A phenylalanine on a β-strand, with other aromatic side chains nearby, marks the binding site on this target, a KTSC domain-containing protein from Pseudomonadota.

The target sequence is: MSKLSAINMQQIESSQIHSIGHDSVSNTLAIRFKSKGEPAALYHYKNVSADEYAAFSGAESIGSHFYRNIKADTDRYPFQRINEKKDDE

The starting design, an 84-residue minibinder, is: SRKEIRKLEIKIEDAYYTLKILESPYNVMRKDILKRLASGSISSSEAEAELKELEDEYQEMKTSNLETIRKLKKKLKKKKKELQ

A model of the two together, with the target as the first chain:
């Protein structure tokens, strides 16, 4: 039996980001956003090395770092929204 | 304290950039839905359903982010007044 590849998430102090994680084998950055104060959409960003994750996770503003260094280069860091709830939407 | 003010400033900056981060995935997924509709991979009714779900989720997250920014700015203004 194979389980879905789950990335270990660490909760952070952010008004809009609930938790972040990284899988160094697949070089995948995981970001779970908040909505209405609760955990919400989960996104995976590919091609994020362990060194890049260390810089991101240690940044003074995680949102600013992500926007300037990862989101701005969408060809380098493809993403997908992870569908977790088919029945509920 | 100056330390508390700086922490609030960072939270506000983070919230602004989080709003900008959410805009790009929304636009990319919207374009993908329209591309699949144009190619015939999904029907018109399927595209309408996917677009509505996407729009509703994006607007909910956007609204939540904007309210957080409003609250943080109010806190920051109050803290700066206490240090005058």
């Amino acid at each position: 039996m194979s389980k879905l590849s789950a990335i270990n998430m660490q909760q952070i102090e952010s008004s809009q980001i609930h938790s972040i994680g990284h899988d160094s084998v697949s070089n995948t950055l995981a970001i779970r956003f908040k909505s209405k104060g609760e955990p919400a959409a989960l996104y995976h960003y590919k091609n994020v090395s362990a060194d890049e994750y260390a810089a991101f996770s240690g940044a003074e503003s995680i949102g600013s770092h992500f926007y300037r260094n990862i989101k701005a280069d969408t060809d380098r860091y493809p993403f997908q929204r992870i569908n977790e709830k088919k029945d509920d939407e | 304290s100056r330390k508390e003010i700086r922490k609030l400033e960072i939270k506000i900056e983070d919230a602004y950039y989080t709003l900008k981060i959410l805009e790009s995935p929304y636009n990319v997924m919207r374009k993908d839905i329209l591309k699949r509709l144009a190619s015939g991979s999904i029907s018109s009714s399927e595209a309408e359903a996917e677009l509505k779900e996407l729009e509703d989720e994006y607007q909910e997250m956007k609204t939540s982010n904007l309210e957080t920014i409003r609250k943080l700015k109010k806190k920051l203004k109050k803290k700066k007044k206490e240090l005058q």

Every structure here is predicted, and every binding outcome is inferred from those structures rather than measured.

The phenylalanine is target F33. The binder's first helix lies across it and the target's Y43, F66, Y67 and F79, while the second helix reaches target Q16, K36 and R81. Each step makes replacements in the best design so far, called the parent.

Step 1 makes two replacements, V28Y in the first helix and E57D in the second, and the predicted outcome for binding is a decline. In the parent, binder V28 rests on target F79 and binder E57 forms a salt bridge with target R81. The variant cannot be placed reliably on the target, so either the bulkier ring or the shorter acid could be responsible.

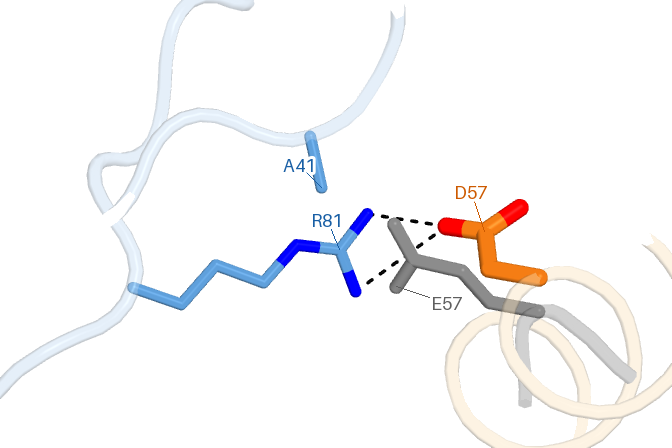
E57D is shown with target A41 and R81, with the old side chain in gray, the new one in orange and target residues in blue. The close-ups each come from a single predicted structure, whose polar contacts are dashed; the discussion ignores those that don't recur across predictions.

Step 2 takes E57D alone, and its modelled grip on the target is looser than the parent's. Aspartate keeps the charge but is one methylene shorter, so it may reach target R81 less easily in this design. No dependable structure emerges to confirm that.

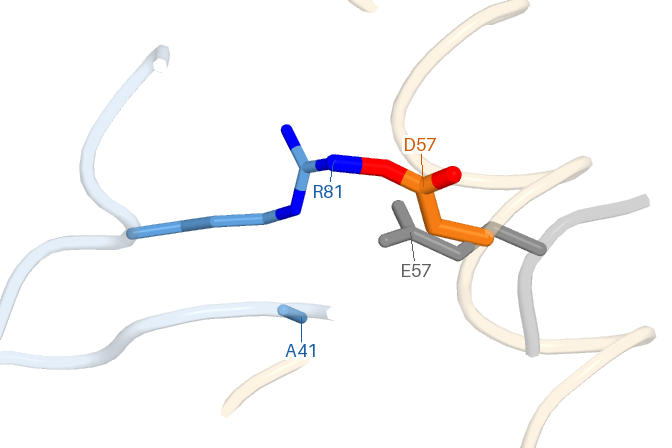
E57D is shown beside target A41 and R81.

In step 3 the binder carries A15Q and E53H, and is predicted to underperform the parent. Binder A15, in the first helix, only grazes target S15 and Q16, and binder E53, in the second, has no lasting partner on the target. The variant's placement is uncertain, and these sparse contacts do not explain the loss.

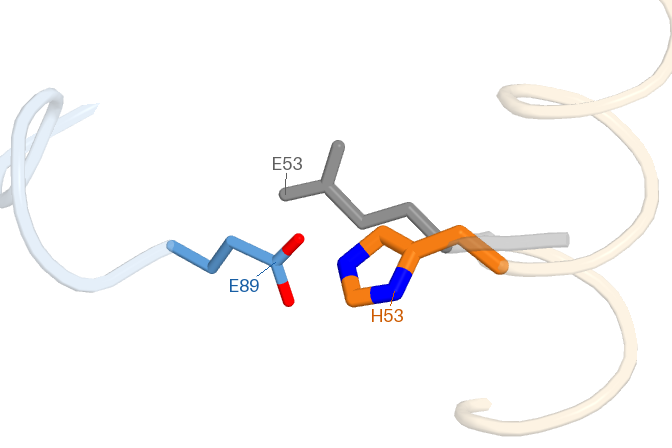
E53H is shown with target E89, with the variant laid onto the parent's pose.

Following E13R, K20R and M29W in step 4, the binder is expected to bind more weakly. In the parent these first-helix positions touch the target at S64, at Y67, and at Y43 and R81, respectively. Each new side chain is larger, so crowding is plausible, but the model settles on no clear arrangement and no replacement can be singled out.

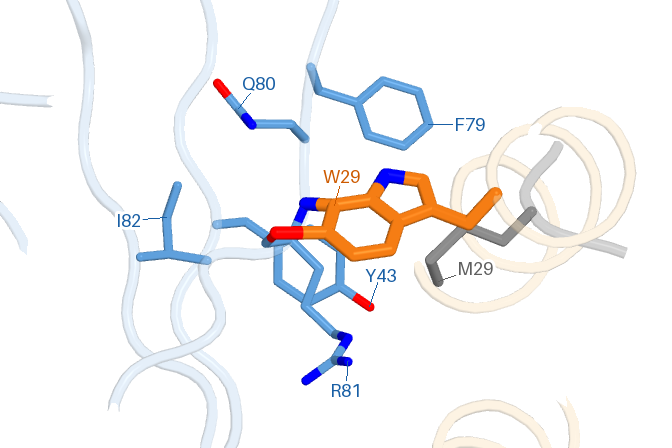
M29W is shown among target Y43, F79 and R81.

Under E13K and M29Q in step 5, predicted affinity goes down. The first reverses a charge beside target S64, and the second puts a polar amide where methionine lies against target Y43 and R81. Either could cost something, and the complex is too uncertain to say which. The starting design remains the parent.

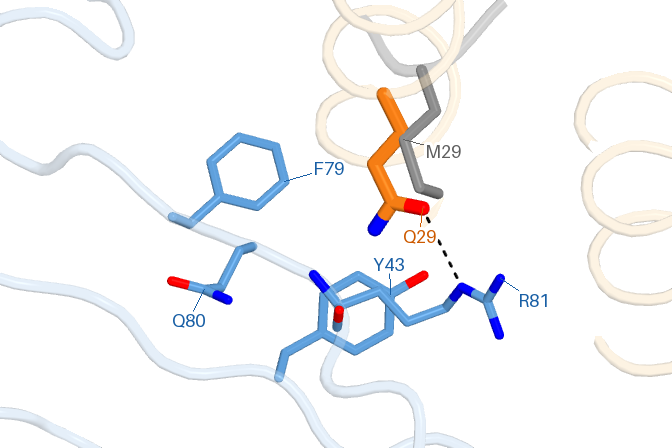
M29Q is shown with target Y43, F79, Q80 and R81.

Step 6 brings L22Y and P25M, and relative to the parent this variant is predicted to bind better. Binder Y22 keeps leucine's contact with target F33 and adds packing and a hydrogen bond to target Y43. Binder M25 retains proline's partners, target Y43 and F79, and extends to target F33 and Y45, although binder M29 loses touch with target R81.

A flexible, nonpolar methionine suits the spaces between aromatic rings, and removing a proline may also steady the first helix. Fuller coverage of the aromatic patch is a likely reason for the gain, and both replacements are carried forward.

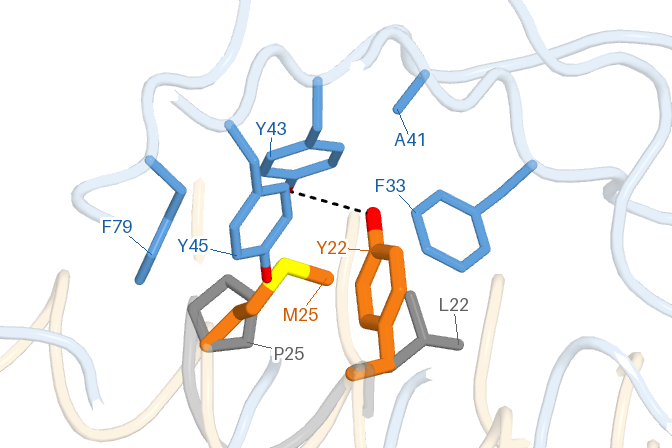
P25M and L22Y are shown with target F33, Y43, Y45 and F79.

Step 7 combines M29Q, E57D and M61F, and the computed outcome is an improvement. Binder Q29 still lies against target Y43 and F79 and now hydrogen-bonds to Y43. Binder D57 keeps the salt bridge to target R81, and binder F61, in the second helix, touches target Q16 as well as F33. Elsewhere, binder E13 gains a hydrogen bond to target S64 and binder T18 reaches target I17, while binder Y17 leaves target G63.

All three replacements enter the parent. M29Q and E57D both appeared in losing variants earlier, so either their surroundings now suit them or F61 outweighs their cost.

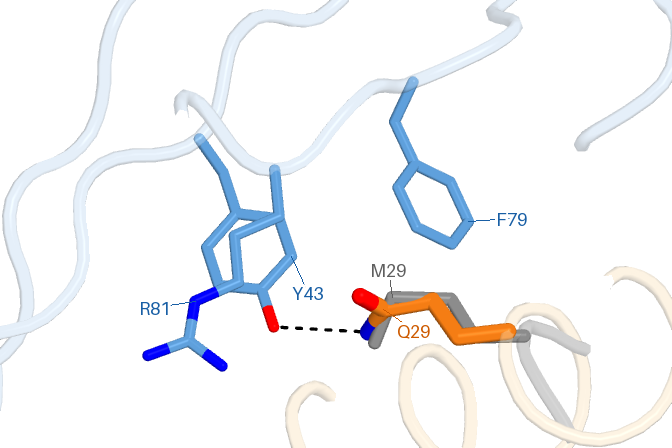
M29Q is shown beside target Y43, F79 and R81.

In step 8, the T18Y and E60W variant has a far looser predicted grip. Binder T18 fits among target Q16, I17 and F33, where a tyrosine may lack room. Binder E60 hydrogen-bonds to target S35 and pairs with the charge of target K36, a salt bridge that tryptophan cannot make. Without a trustworthy structure of the variant, both remain suspects.

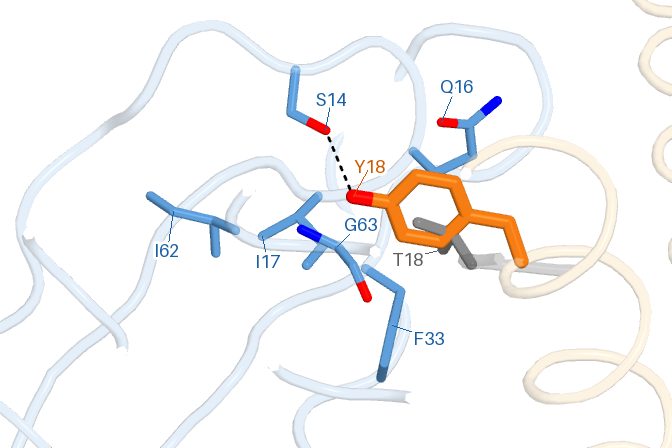
T18Y is shown with target Q16, I17, F33 and their neighbours.

Carrying T18R, S24A and D57L in step 9, the binder falls far short of the parent in the predictions. Arginine brings length and charge to threonine's close quarters, alanine trims the side chain touching target K71, and leucine removes the acid paired with target R81. The new contacts cannot be read reliably. Steps 8 and 9 both suggest that binder position 18 should stay small, though neither isolates it.

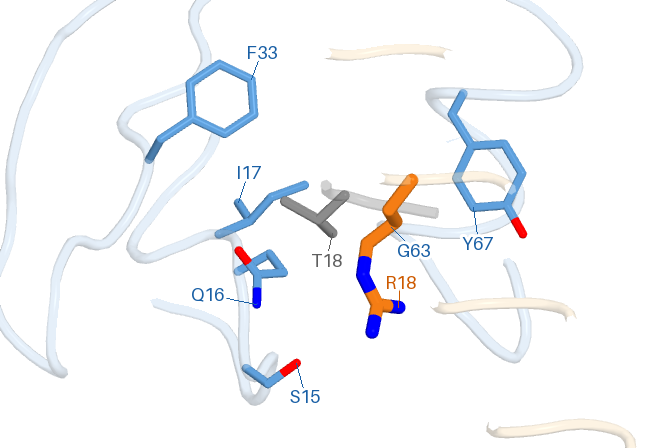
T18R is shown among target S15, Q16, I17 and F33.

After D14E and Y17T in step 10, modelled binding is weaker. Binder D14, in the first helix, hydrogen-bonds to target S14 and S61 and to the backbone of target I62 and G63. Of these bonds, glutamate keeps only the one to G63, which suggests that the site is matched to aspartate's length.

Binder T17 still touches target S64 and Y67 but lacks tyrosine's hydrogen bond to target R68. Binder R6 also loses its salt bridge to target E60, and binder E13 its hold on target S64.

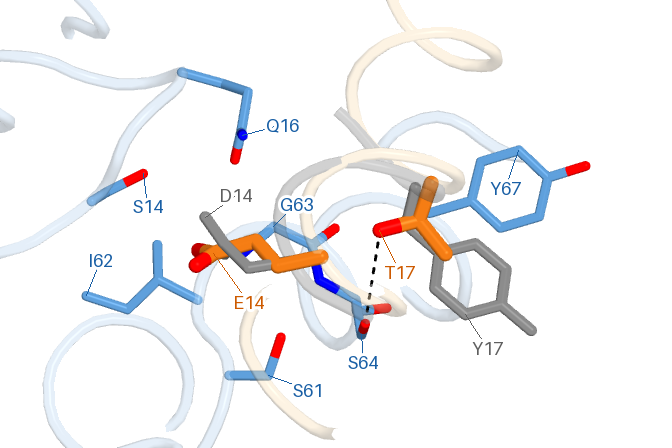
D14E and Y17T are shown with target S14, S61, I62, G63, S64 and Y67.

Under I21E and M25R in step 11, expected affinity drops steeply. Binder I21 sits against target G63, F66 and Y67, and binder M25 against target F33, Y43, Y45 and F79. The variant finds no convincing placement. Burying charges on such a nonpolar surface means stripping away their water with little in return, which probably explains the loss.

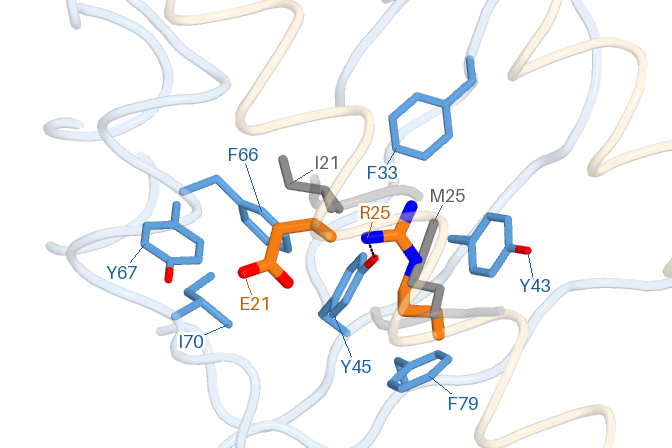
M25R and I21E are shown among target F33, Y43, Y45, F66, Y67 and F79.

Step 12 introduces D14H and T18W, which are predicted to bind worse than the parent. The binder adopts a different pose. Its H14 abandons aspartate's hydrogen-bond network for target Y43, Y45 and F79, its W18 meets target I31, F33, Y67 and K71, and both hydrogen-bond to target Y45. These contacts look attractive, but they apparently do not repay the loss of the original arrangement.

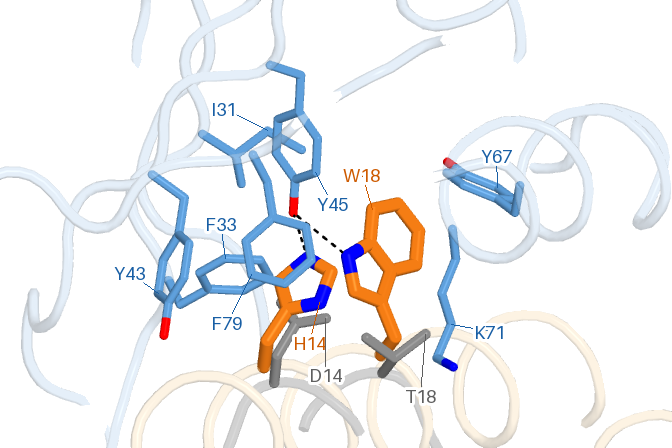
D14H and T18W are shown with target F33, Y43, Y45, Y67 and F79, with the parent laid onto the new pose.

Step 13 changes the binder by I21V and S64D, and the predicted result is an improvement. The smaller V21 keeps target F66 and Y67 and trades target G63 for K71. In the second helix, binder S64 only brushes target K36, whereas D64 hydrogen-bonds to its backbone, and a negative charge may also be welcome near that lysine. The two contributions cannot be separated, and both replacements pass into the parent.

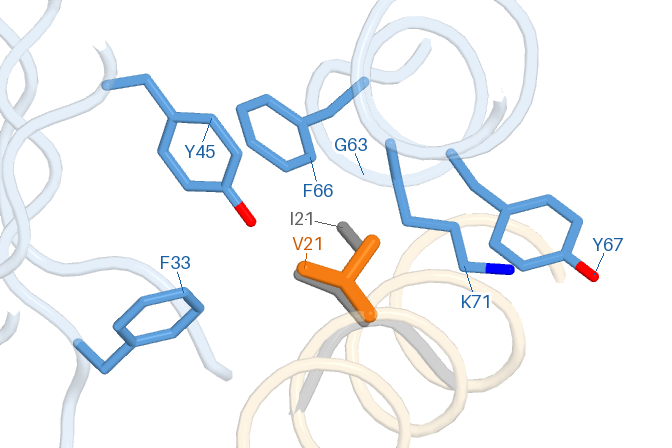
I21V is shown beside target G63, F66, Y67 and K71.

With Y22L and M25L in step 14, the computed grip is much looser than before. Binder position 22 still touches target F33, but L25 does not reach target Y45 as methionine does, and binder F61 slips off target F33. Being nonpolar is apparently not enough here, since branched leucine has neither methionine's reach nor tyrosine's broad face.

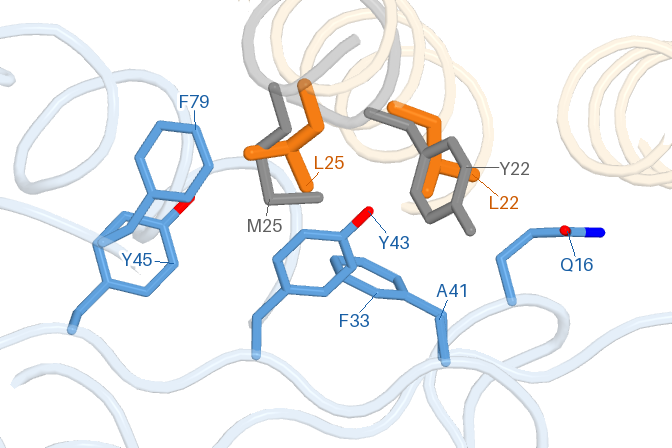
M25L and Y22L are shown with target F33, Y43, Y45 and F79.

In step 15 the binder carries Y22I and S24L, and is predicted to underperform the parent by a wide margin. Binder I22 keeps contact with target F33, and binder L24 touches target Y67 in addition to K71, so the contacts do not account for the drop. The loss of binder Y22 is shared with step 14, which hints that its ring matters.

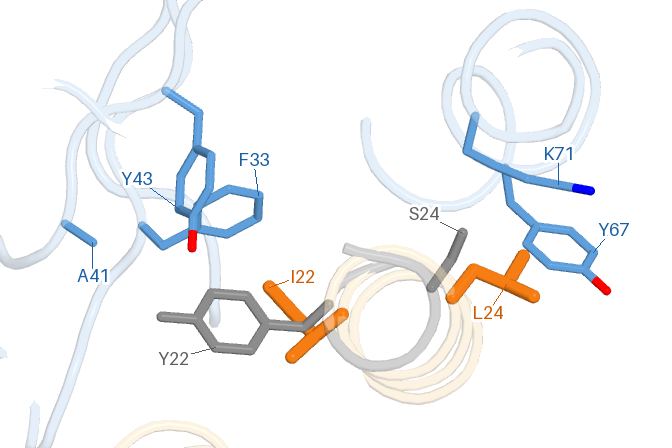
Y22I and S24L are shown with target F33, Y43, Y67 and K71.

Following T68N in step 16, the binder is expected to bind about as strongly as before. Either side chain at this second-helix position only skims target S15 and Q16, as one might expect of a tolerant edge. Binder D64 gains packing against target K36, while binder E13 and E60 lose their hydrogen bonds to target S64 and S35, respectively. The parent keeps T68.

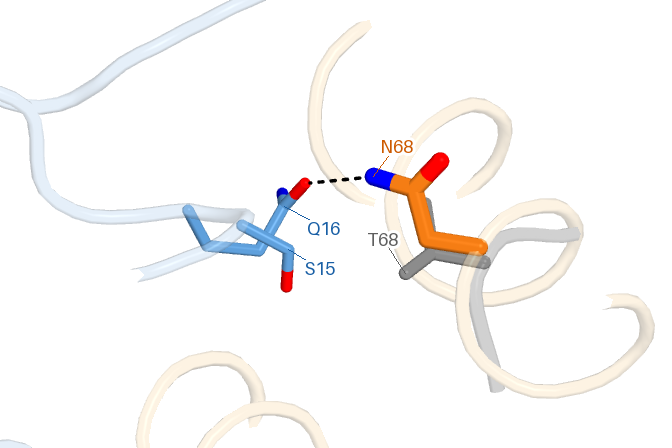
T68N is shown beside target S15 and Q16.

Under Y22V and F61D in step 17, predicted affinity goes down sharply. Both of the parent's rings lean on target F33, and binder F61 also meets target Q16. The variant has no well-defined position on the target, but shrinking one ring to valine and exchanging the other for a charge plausibly leaves F33 poorly covered.

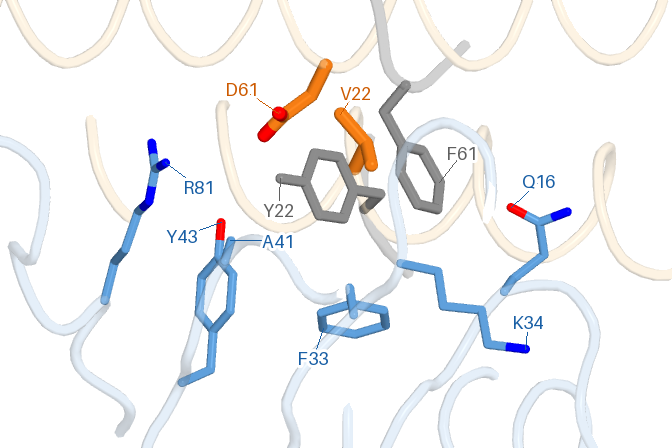
F61D and Y22V are shown with target Q16, F33, A41 and Y43.

Step 18 makes the single replacement N65A, which is predicted to bind better than the parent. Binder N65, in the second helix, rests against target Q16, whereas alanine hardly reaches it, and binder Y17 loses its contacts with target R68. The contacts therefore do not explain the gain. Alanine favors a helix more than asparagine does and may leave Q16 more room, though both reasons are conjecture. N65A is kept.

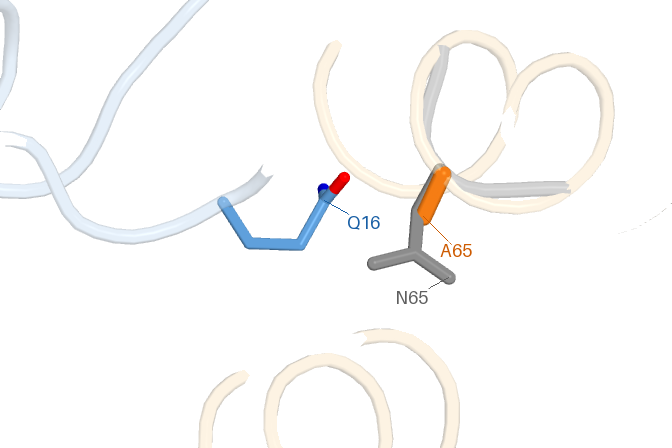
N65A is shown beside target Q16.

The best design overall carries I21V, L22Y, P25M, M29Q, E57D, M61F, S64D and N65A. It is predicted to bind far better than the starting design, and its interface is modelled with confidence.

Its sequence is: SRKEIRKLEIKIEDAYYTLKVYESMYNVQRKDILKRLASGSISSSEAEAELKELEDDYQEFKTDALETIRKLKKKLKKKKKELQ

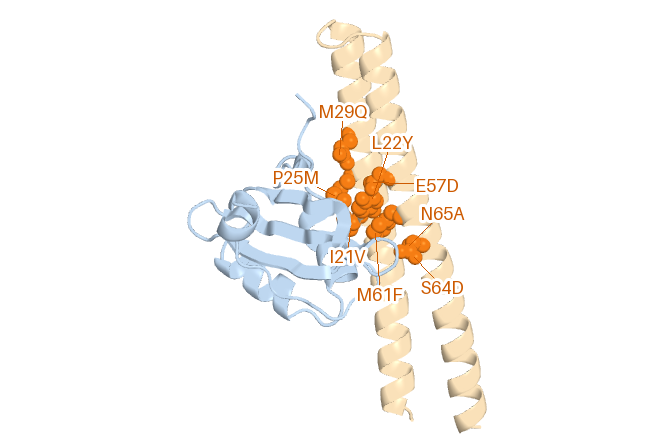
The whole final complex is shown with the target in pale blue, the binder in pale orange and the side chains that differ from the start as orange spheres.

The predictions favor a binder that covers the target's aromatic patch with well-fitted, largely nonpolar side chains. Binder Y22 and F61 bring rings to target F33, binder M25 spans target F33, Y43, Y45 and F79, and a compact binder V21 meets target F66 and Y67. Binder position 18 seems best kept small, and alanine is preferred to asparagine at binder position 65.

Around that core, they favor polar groups of suitable length. These are binder D14 against target S14, S61 and the backbone of I62 and G63, binder Q29 at target Y43, and acids at binder positions 57, 60 and 64 facing target R81, S35 and K36. The changes to avoid are charges at binder positions 21, 25 and 61, bulk at 18, loss of the ring at 22, and a longer or aromatic residue at 14. Each of those warnings comes from replacements made together, so the evidence is firmer for the overall pattern than for any one position.